Interviewer: The target is a bacterial cytotoxin of the colicin E3/pyocin S6 family: MAAVSVAAASGMVKDSSLSKMNGRDVYKEKNGYLFALDTQHGRFEMVNPKNGRHLGEFDFDFNKTKPADKNGSHDLKVR

The starting nanobody, numbered sequentially along its chain, is: EVQLVESGGGLVQPGGSLRLSCAASGVTLSSNILGWFRQAPGKGREFVATHVIFGTIDRTNYADSVKGRFTISRDNAGNSVYLQMNSLRAEDTAVYYCLFEILDIDGSDDFYKYWGQGTQVTVSS

The two are predicted to dock like this:
């Protein structure tokens, strides 16, 4: 299932501002959680909306595939 | 303090049904991963089912060996998770463990894992 279809089925909407800021597709679910798309591997990188810190990697079925990366390499700019 | 208590295990004939429960206390479950795993004698712990809730994201996933027979669910308060097991087979014999992974977004920015102590399910004629 394509990433756009998964995001829509999950009630997420692409955030254009955050996507431009980070140079990649960033989806926002209704309560504010952020999911950055990794199109190469078909994954979401979940991110704390308050500070941009990485919370974990999830597949398109939302199974957690990796824990939070504390080194900052997967963090998002959130302002 | 978070505590998980499984119940509902027992002895059942092949083709029968059981409903497992896992009750959580000491936690508010607004964003979490709930799951069931099982361990048969002499084998490693095996994934059975998960229920993922992050805001409006609401997903269930099942191991291929249990699809169509097992259903994960939870009550509306979110403090209990269930596994309805139908059409049970001898290969389903195992100790079943519930798992809660709870996001600490205001603290460590990570998920804490909590396991129950397990409940035995035995499927025997």
């Amino acid at each position: 299932m394509a990433a756009v279809s998964v995001a829509a089925a999950s009630g997420m909407v692409k955030d254009s501002s955050l996507s431009k800021m980070n140079g990649r597709d960033v989806y926002k679910e209704k309560n504010g959680y952020l999911f950055a798309l990794d199109t190469q591997h078909g994954r979401f990188e979940m991110v704390n909306p308050k500070n941009g810190r990485h919370l974990g990697e999830f597949d398109f079925d939302f199974n957690k595939t990796k824990p939070a990366d504390k080194n900052g390499s997967h963090d998002l700019k959130v302002r | 303090e978070v505590q998980l208590v499984e119940s509902g295990g027992g002895l059942v004939q092949p083709g029968g049904s059981l409903r497992l429960s896992c009750a959580a206390s000491g936690v508010t479950l607004s964003s979490n991963i709930l799951g069931w795993f099982r361990q048969a004698p002499g084998k490693g712990r095996e994934f059975v089912a998960t229920h993922v809730i992050f805001g409006t994201i609401d997903r269930t996933n099942y191991a291929d060996s249990v699809k169509g027979r097992f259903t994960i669910s939870r009550d509306n308060a979110g403090n209990s998770v269930y596994l309805q097991m139908n059409s049970l087979r001898a290969e389903d014999t195992a100790v079943y463990y519930c798992l809660f992974e709870i996001l600490d977004i205001d603290g460590s920015d990570d998920f804490y894992k909590y396991w129950g102590q397990g409940t035995q399910v035995t499927v025997s004629s």

Designer: All structures and changes in binding here are computed predictions, not measurements.

Interviewer: What happens in the first step, D109T with F111L?

Designer: The modelled interface deteriorates, so the starting design stays. In CDR3, D109 hydrogen-bonds to the target's N48 and N51, whereas threonine only rests against R53. Leucine at 111 still reaches the target's K64 but loses F58.

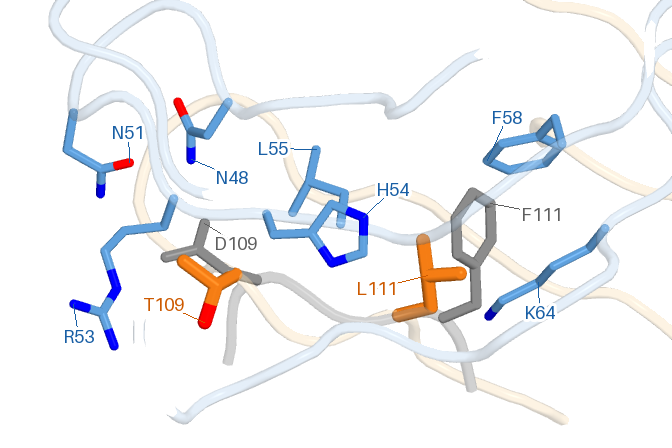
D109T and F111L near the target's N48, N51, R53, F58 and K64, with old side chains gray, new ones orange and target residues blue. Here and below, any dashes link polar atoms that lie close in one sampled model; the text goes by what most predictions agree on, which may be fewer bonds.

Interviewer: What about I57G, D109G and F111E?

Designer: They are predicted to be severely damaging, and no reliable complex emerges. I57, in CDR2, normally lies against the target's F35 and F62. Stripping away that side chain and D109's, while making 111 charged, probably removes too much support.

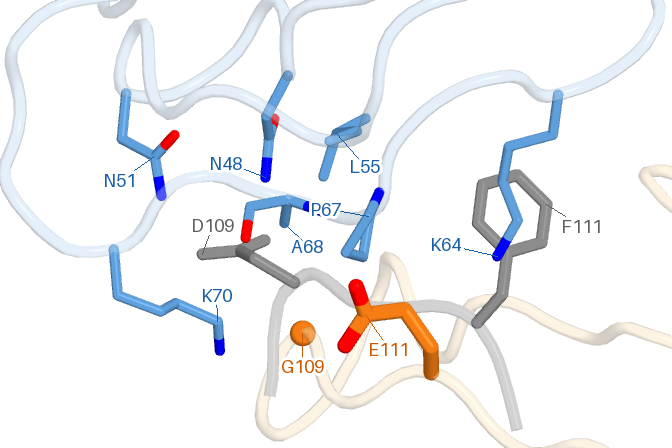
D109G and F111E, overlaid on the earlier pose, near the target's N48, N51, L55 and K64.

Interviewer: And S31Y with Y112T?

Designer: This outperforms the start in silico and becomes the best design so far. Serine 31, in CDR1, contacts only the target's Y33. Tyrosine reaches further, lying against Y33 and M46 and hydrogen-bonding to E29 and N31. That may outweigh the contacts the binder's I105 loses, though Y112T could contribute without any steady target contact.

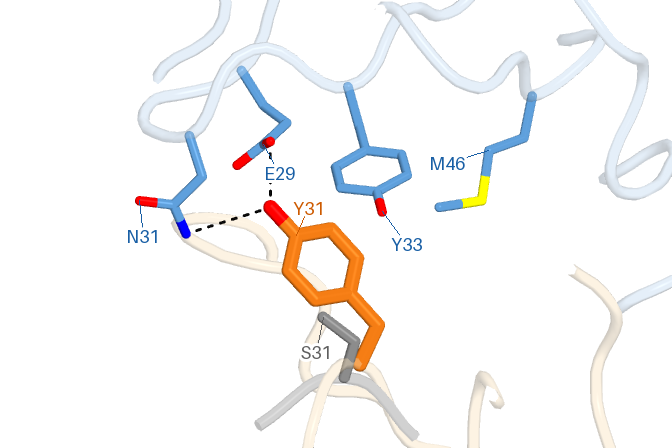
S31Y beside the target's E29, N31, Y33 and M46.

Interviewer: From there, what do Y31F and F111L do?

Designer: The variant scores far below the best design so far, with no dependable pose. Phenylalanine lacks the hydroxyl available for bonding to the target's E29 and N31, and leucine replaces the ring touching its M46. Either could matter.

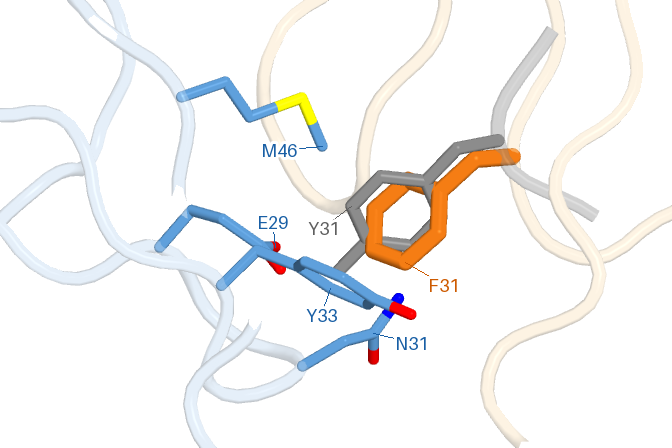
Y31F beside the target's E29, N31, Y33 and M46.

Interviewer: How do V52L and D109F fare?

Designer: They underperform in silico. Leucine 52, in CDR2, meets the target's F58 and F62, where valine only grazes F62, but the binder's R59 loses its bonds to the target's D61 and F60 backbone. Phenylalanine 109, like the aspartate in this model, makes only faint contact.

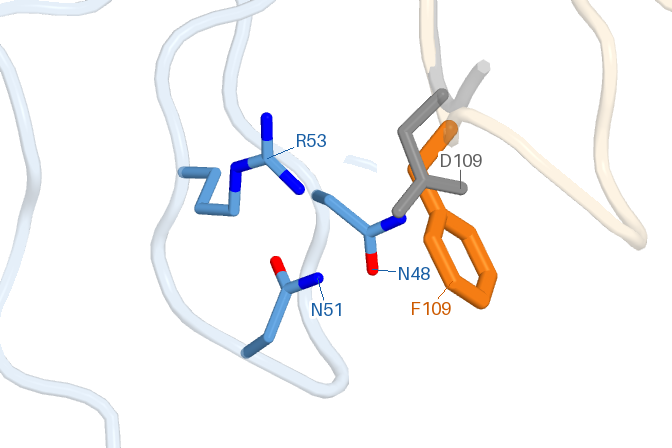
D109F near the target's N48, N51 and R53.

Interviewer: What about D110I with F111L?

Designer: The pair is predicted to be damaging. D110, in CDR3, forms a salt bridge with the target's K70, while isoleucine finds no lasting partner. Leucine 111 trades the target's M46 for F58. Contacts gained by the binder's V52 and D109 apparently don't compensate.

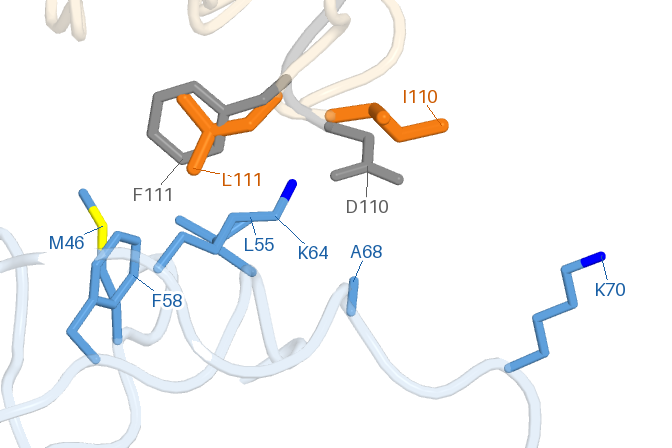
D110I and F111L near the target's M46, F58 and K70.

Interviewer: And G55H, I105F and D109V?

Designer: The modelled interface deteriorates sharply. Histidine 55, in CDR2, gains contact with the target's K30, and phenylalanine 105, in CDR3, with N31 and Y33, while valine 109 just brushes L55. The binder's R59 again loses its polar bonds, but the contacts don't explain so large a drop.

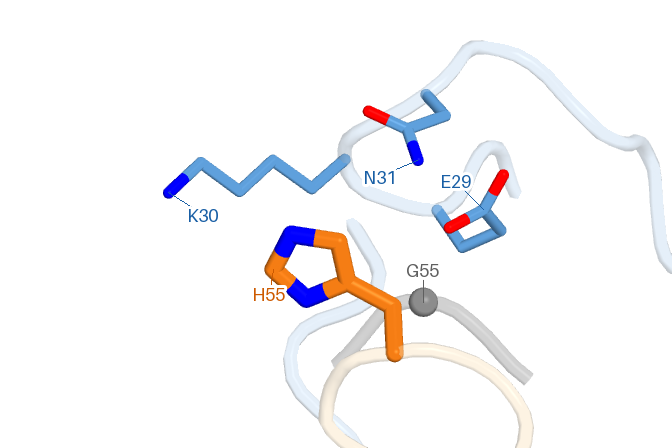
G55H beside the target's E29, K30 and N31.

Interviewer: What comes of Y31P with L103F?

Designer: It is predicted to be advantageous and becomes the best design so far. In CDR3, phenylalanine keeps leucine's contacts with the target's Y33 and L55 and adds N48 and P49, plausibly because its ring covers more surface. Proline gives up tyrosine's contacts, so those are evidently dispensable here. Meanwhile the binder's N32 gains a hydrogen bond to the target's Y33, and its I33 settles against F58 and K64.

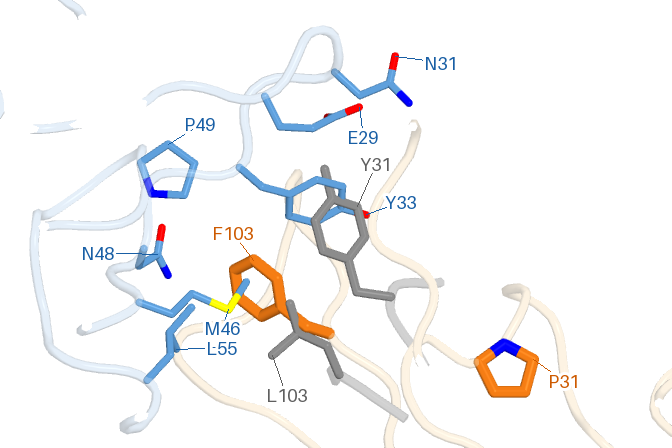
Y31P and L103F near the target's E29, Y33, N48, P49 and L55.

Interviewer: Building on that, F54Y and D106N?

Designer: They score below it. F54, in CDR2, sits among the target's Y33, F35, M46 and F58. Tyrosine keeps these neighbors, but its hydroxyl may suit such a nonpolar patch poorly. In CDR3, asparagine 106 loses the backbone hydrogen bond to the target's K50.

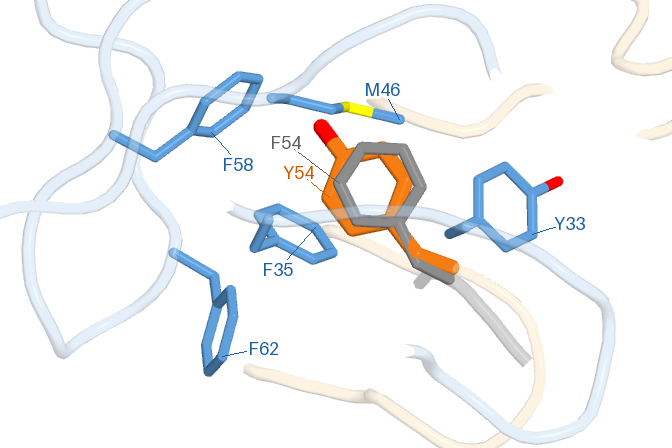
F54Y among the target's Y33, F35, M46 and F58.

Interviewer: What about F54L, F103M and D109L?

Designer: These underperform badly in silico. Leucine 54 no longer reaches the target's F35, methionine 103 exchanges N48 and P49 for M46, and leucine 109 loses the hydrogen bonds to N48 and N51. The damage may be shared.

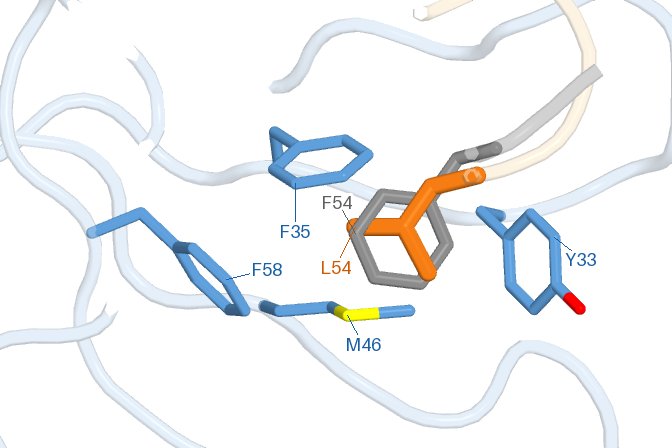
F54L among the target's Y33, F35, M46 and F58.

Interviewer: And I33Q, T56S and E101S?

Designer: They are predicted to be highly damaging, leaving the pose uncertain. The binder's I33 ordinarily touches the target's F58 and K64, and E101 in CDR3 pairs with K64's charge, which serine cannot do. T56, in CDR2, bonds to the target's E29 and S10 backbone and leans on K30; serine keeps its hydroxyl but lacks its methyl.

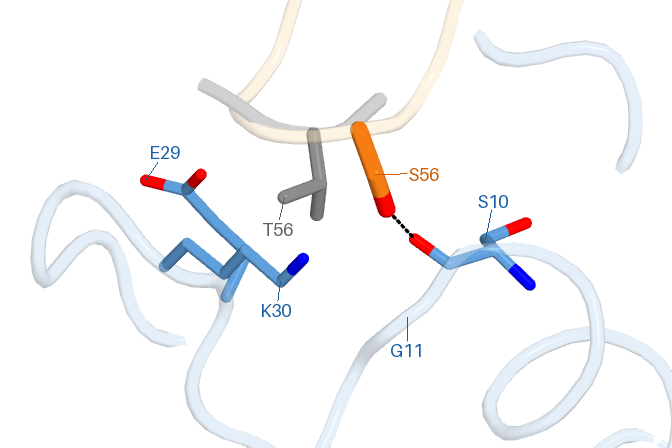
T56S beside the target's S10, E29 and K30.

Interviewer: How does R59T with F103Y do?

Designer: It is predicted to be tolerated, about level with the best design so far, which stays. Threonine 59, in CDR2, replaces a salt bridge to the target's D61 with a bond to that residue's backbone. Tyrosine 103 keeps the target's Y33 and L55, trading N48 and P49 for M46, so either ring seems acceptable.

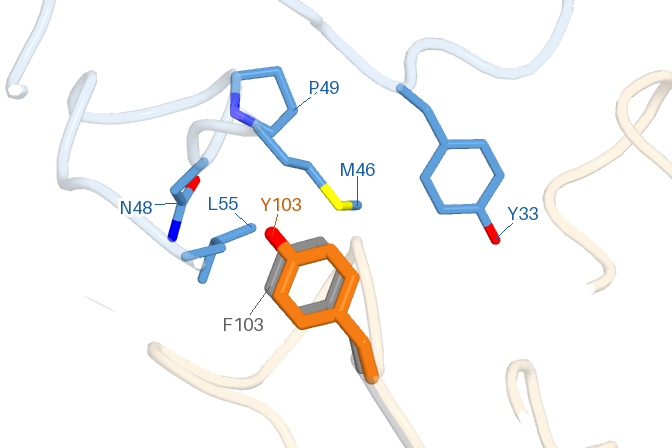
F103Y near the target's Y33, M46, N48, P49 and L55.

Interviewer: What about P31S, F103L and G107R?

Designer: The modelled interface deteriorates. Restoring serine and leucine costs position 103 its reach to the target's N48 and P49, and the binder's N32 its bond to Y33. Arginine 107, in CDR3, finds no stable partner, although neighboring D106 gains a salt bridge to the target's K50.

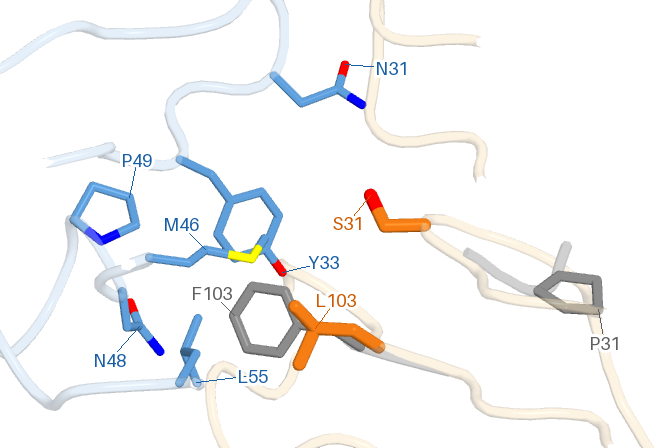
P31S and F103L near the target's N31, Y33, N48 and P49.

Interviewer: And V52T, S108D and D110Y?

Designer: The modelled interface improves, making this the best design so far. Threonine 52 replaces valine's nonpolar contact with the target's F62 by a hydrogen bond to its backbone. Aspartate 108, in CDR3, retains the backbone bond to the target's N48. Tyrosine 110 gives up the K70 salt bridge but lies against the target's R53, A68 and K70. A ring may suit those long basic side chains, though no edit can be credited alone.

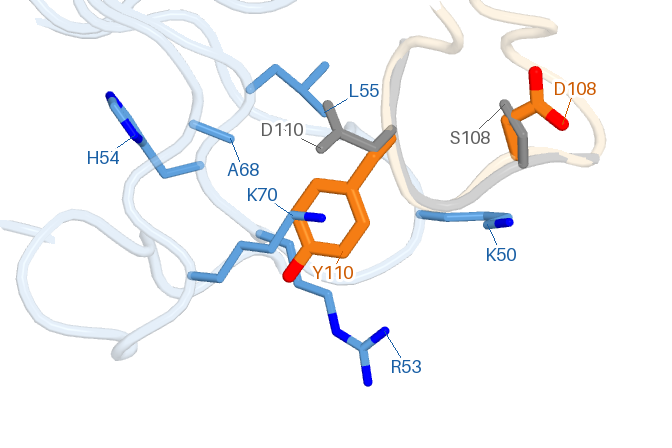
S108D and D110Y near the target's K50, R53, A68 and K70.

Interviewer: On that design, F54Y with F103M?

Designer: It scores far lower. Tyrosine 54 loses the target's Y33 and F35, and methionine 103 retains only Y33. The binder's T56 also loses its bonds to E29, suggesting that CDR2 shifts.

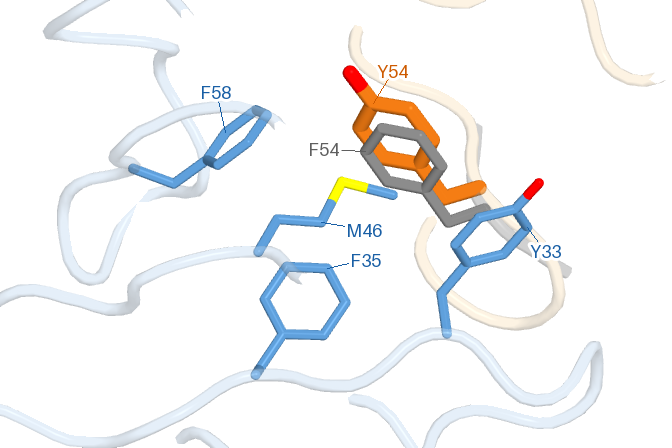
F54Y among the target's Y33, F35, M46 and F58.

Interviewer: And N32A with F54Y?

Designer: These are predicted to be severely damaging, with no convincing complex. Alanine cannot make asparagine's side-chain hydrogen bond to the target's Y33, and tyrosine again brings a hydroxyl to the nonpolar patch.

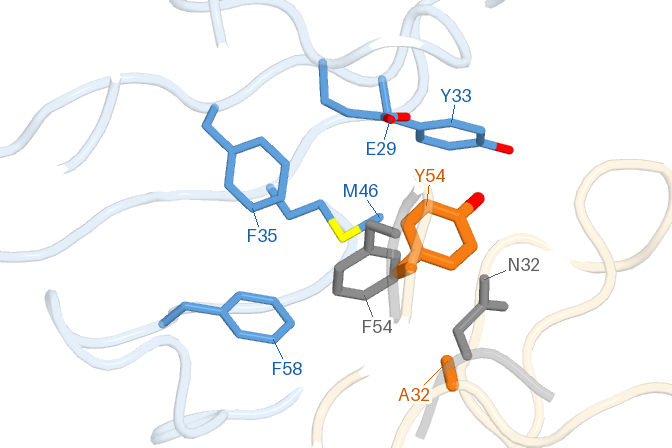
N32A and F54Y near the target's Y33, F35, M46 and F58.

Interviewer: Which design is best overall?

Designer: The one carrying S31P, V52T, L103F, S108D, D110Y and Y112T. It far outperforms the start in silico, with a confidently predicted interface: EVQLVESGGGLVQPGGSLRLSCAASGVTLSPNILGWFRQAPGKGREFVATHTIFGTIDRTNYADSVKGRFTISRDNAGNSVYLQMNSLRAEDTAVYYCLFEIFDIDGDDYFTKYWGQGTQVTVSS

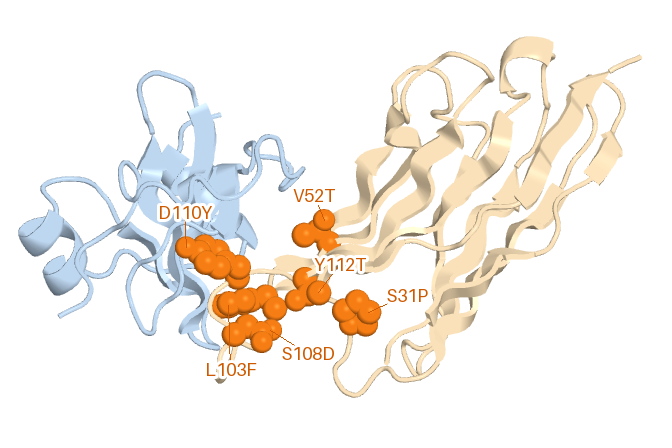
The final complex, target pale blue and binder pale orange, with side chains that differ from the start as orange spheres.

Interviewer: What does this target want from a binder?

Designer: The predictions favor nonpolar coverage of its Y33, F35, M46, L55, F58 and F62. On the binder, that means phenylalanine at 54 and 111, an aromatic ring at 103, and isoleucine at 33 and 57.

They also favor polar partners around that surface: the binder's N32 for the target's Y33, T52 for the F62 backbone, T56 for S10 and E29, E101 for K64, and D109 for N48, N51 and R53. Tyrosine suits 110, beside the target's R53 and K70, while 31 needs no direct contact.

Avoid replacing F54, F111 or D109, or putting methionine at 103. Every such variant scores lower, although each carries other edits too, so these individual preferences remain inferences.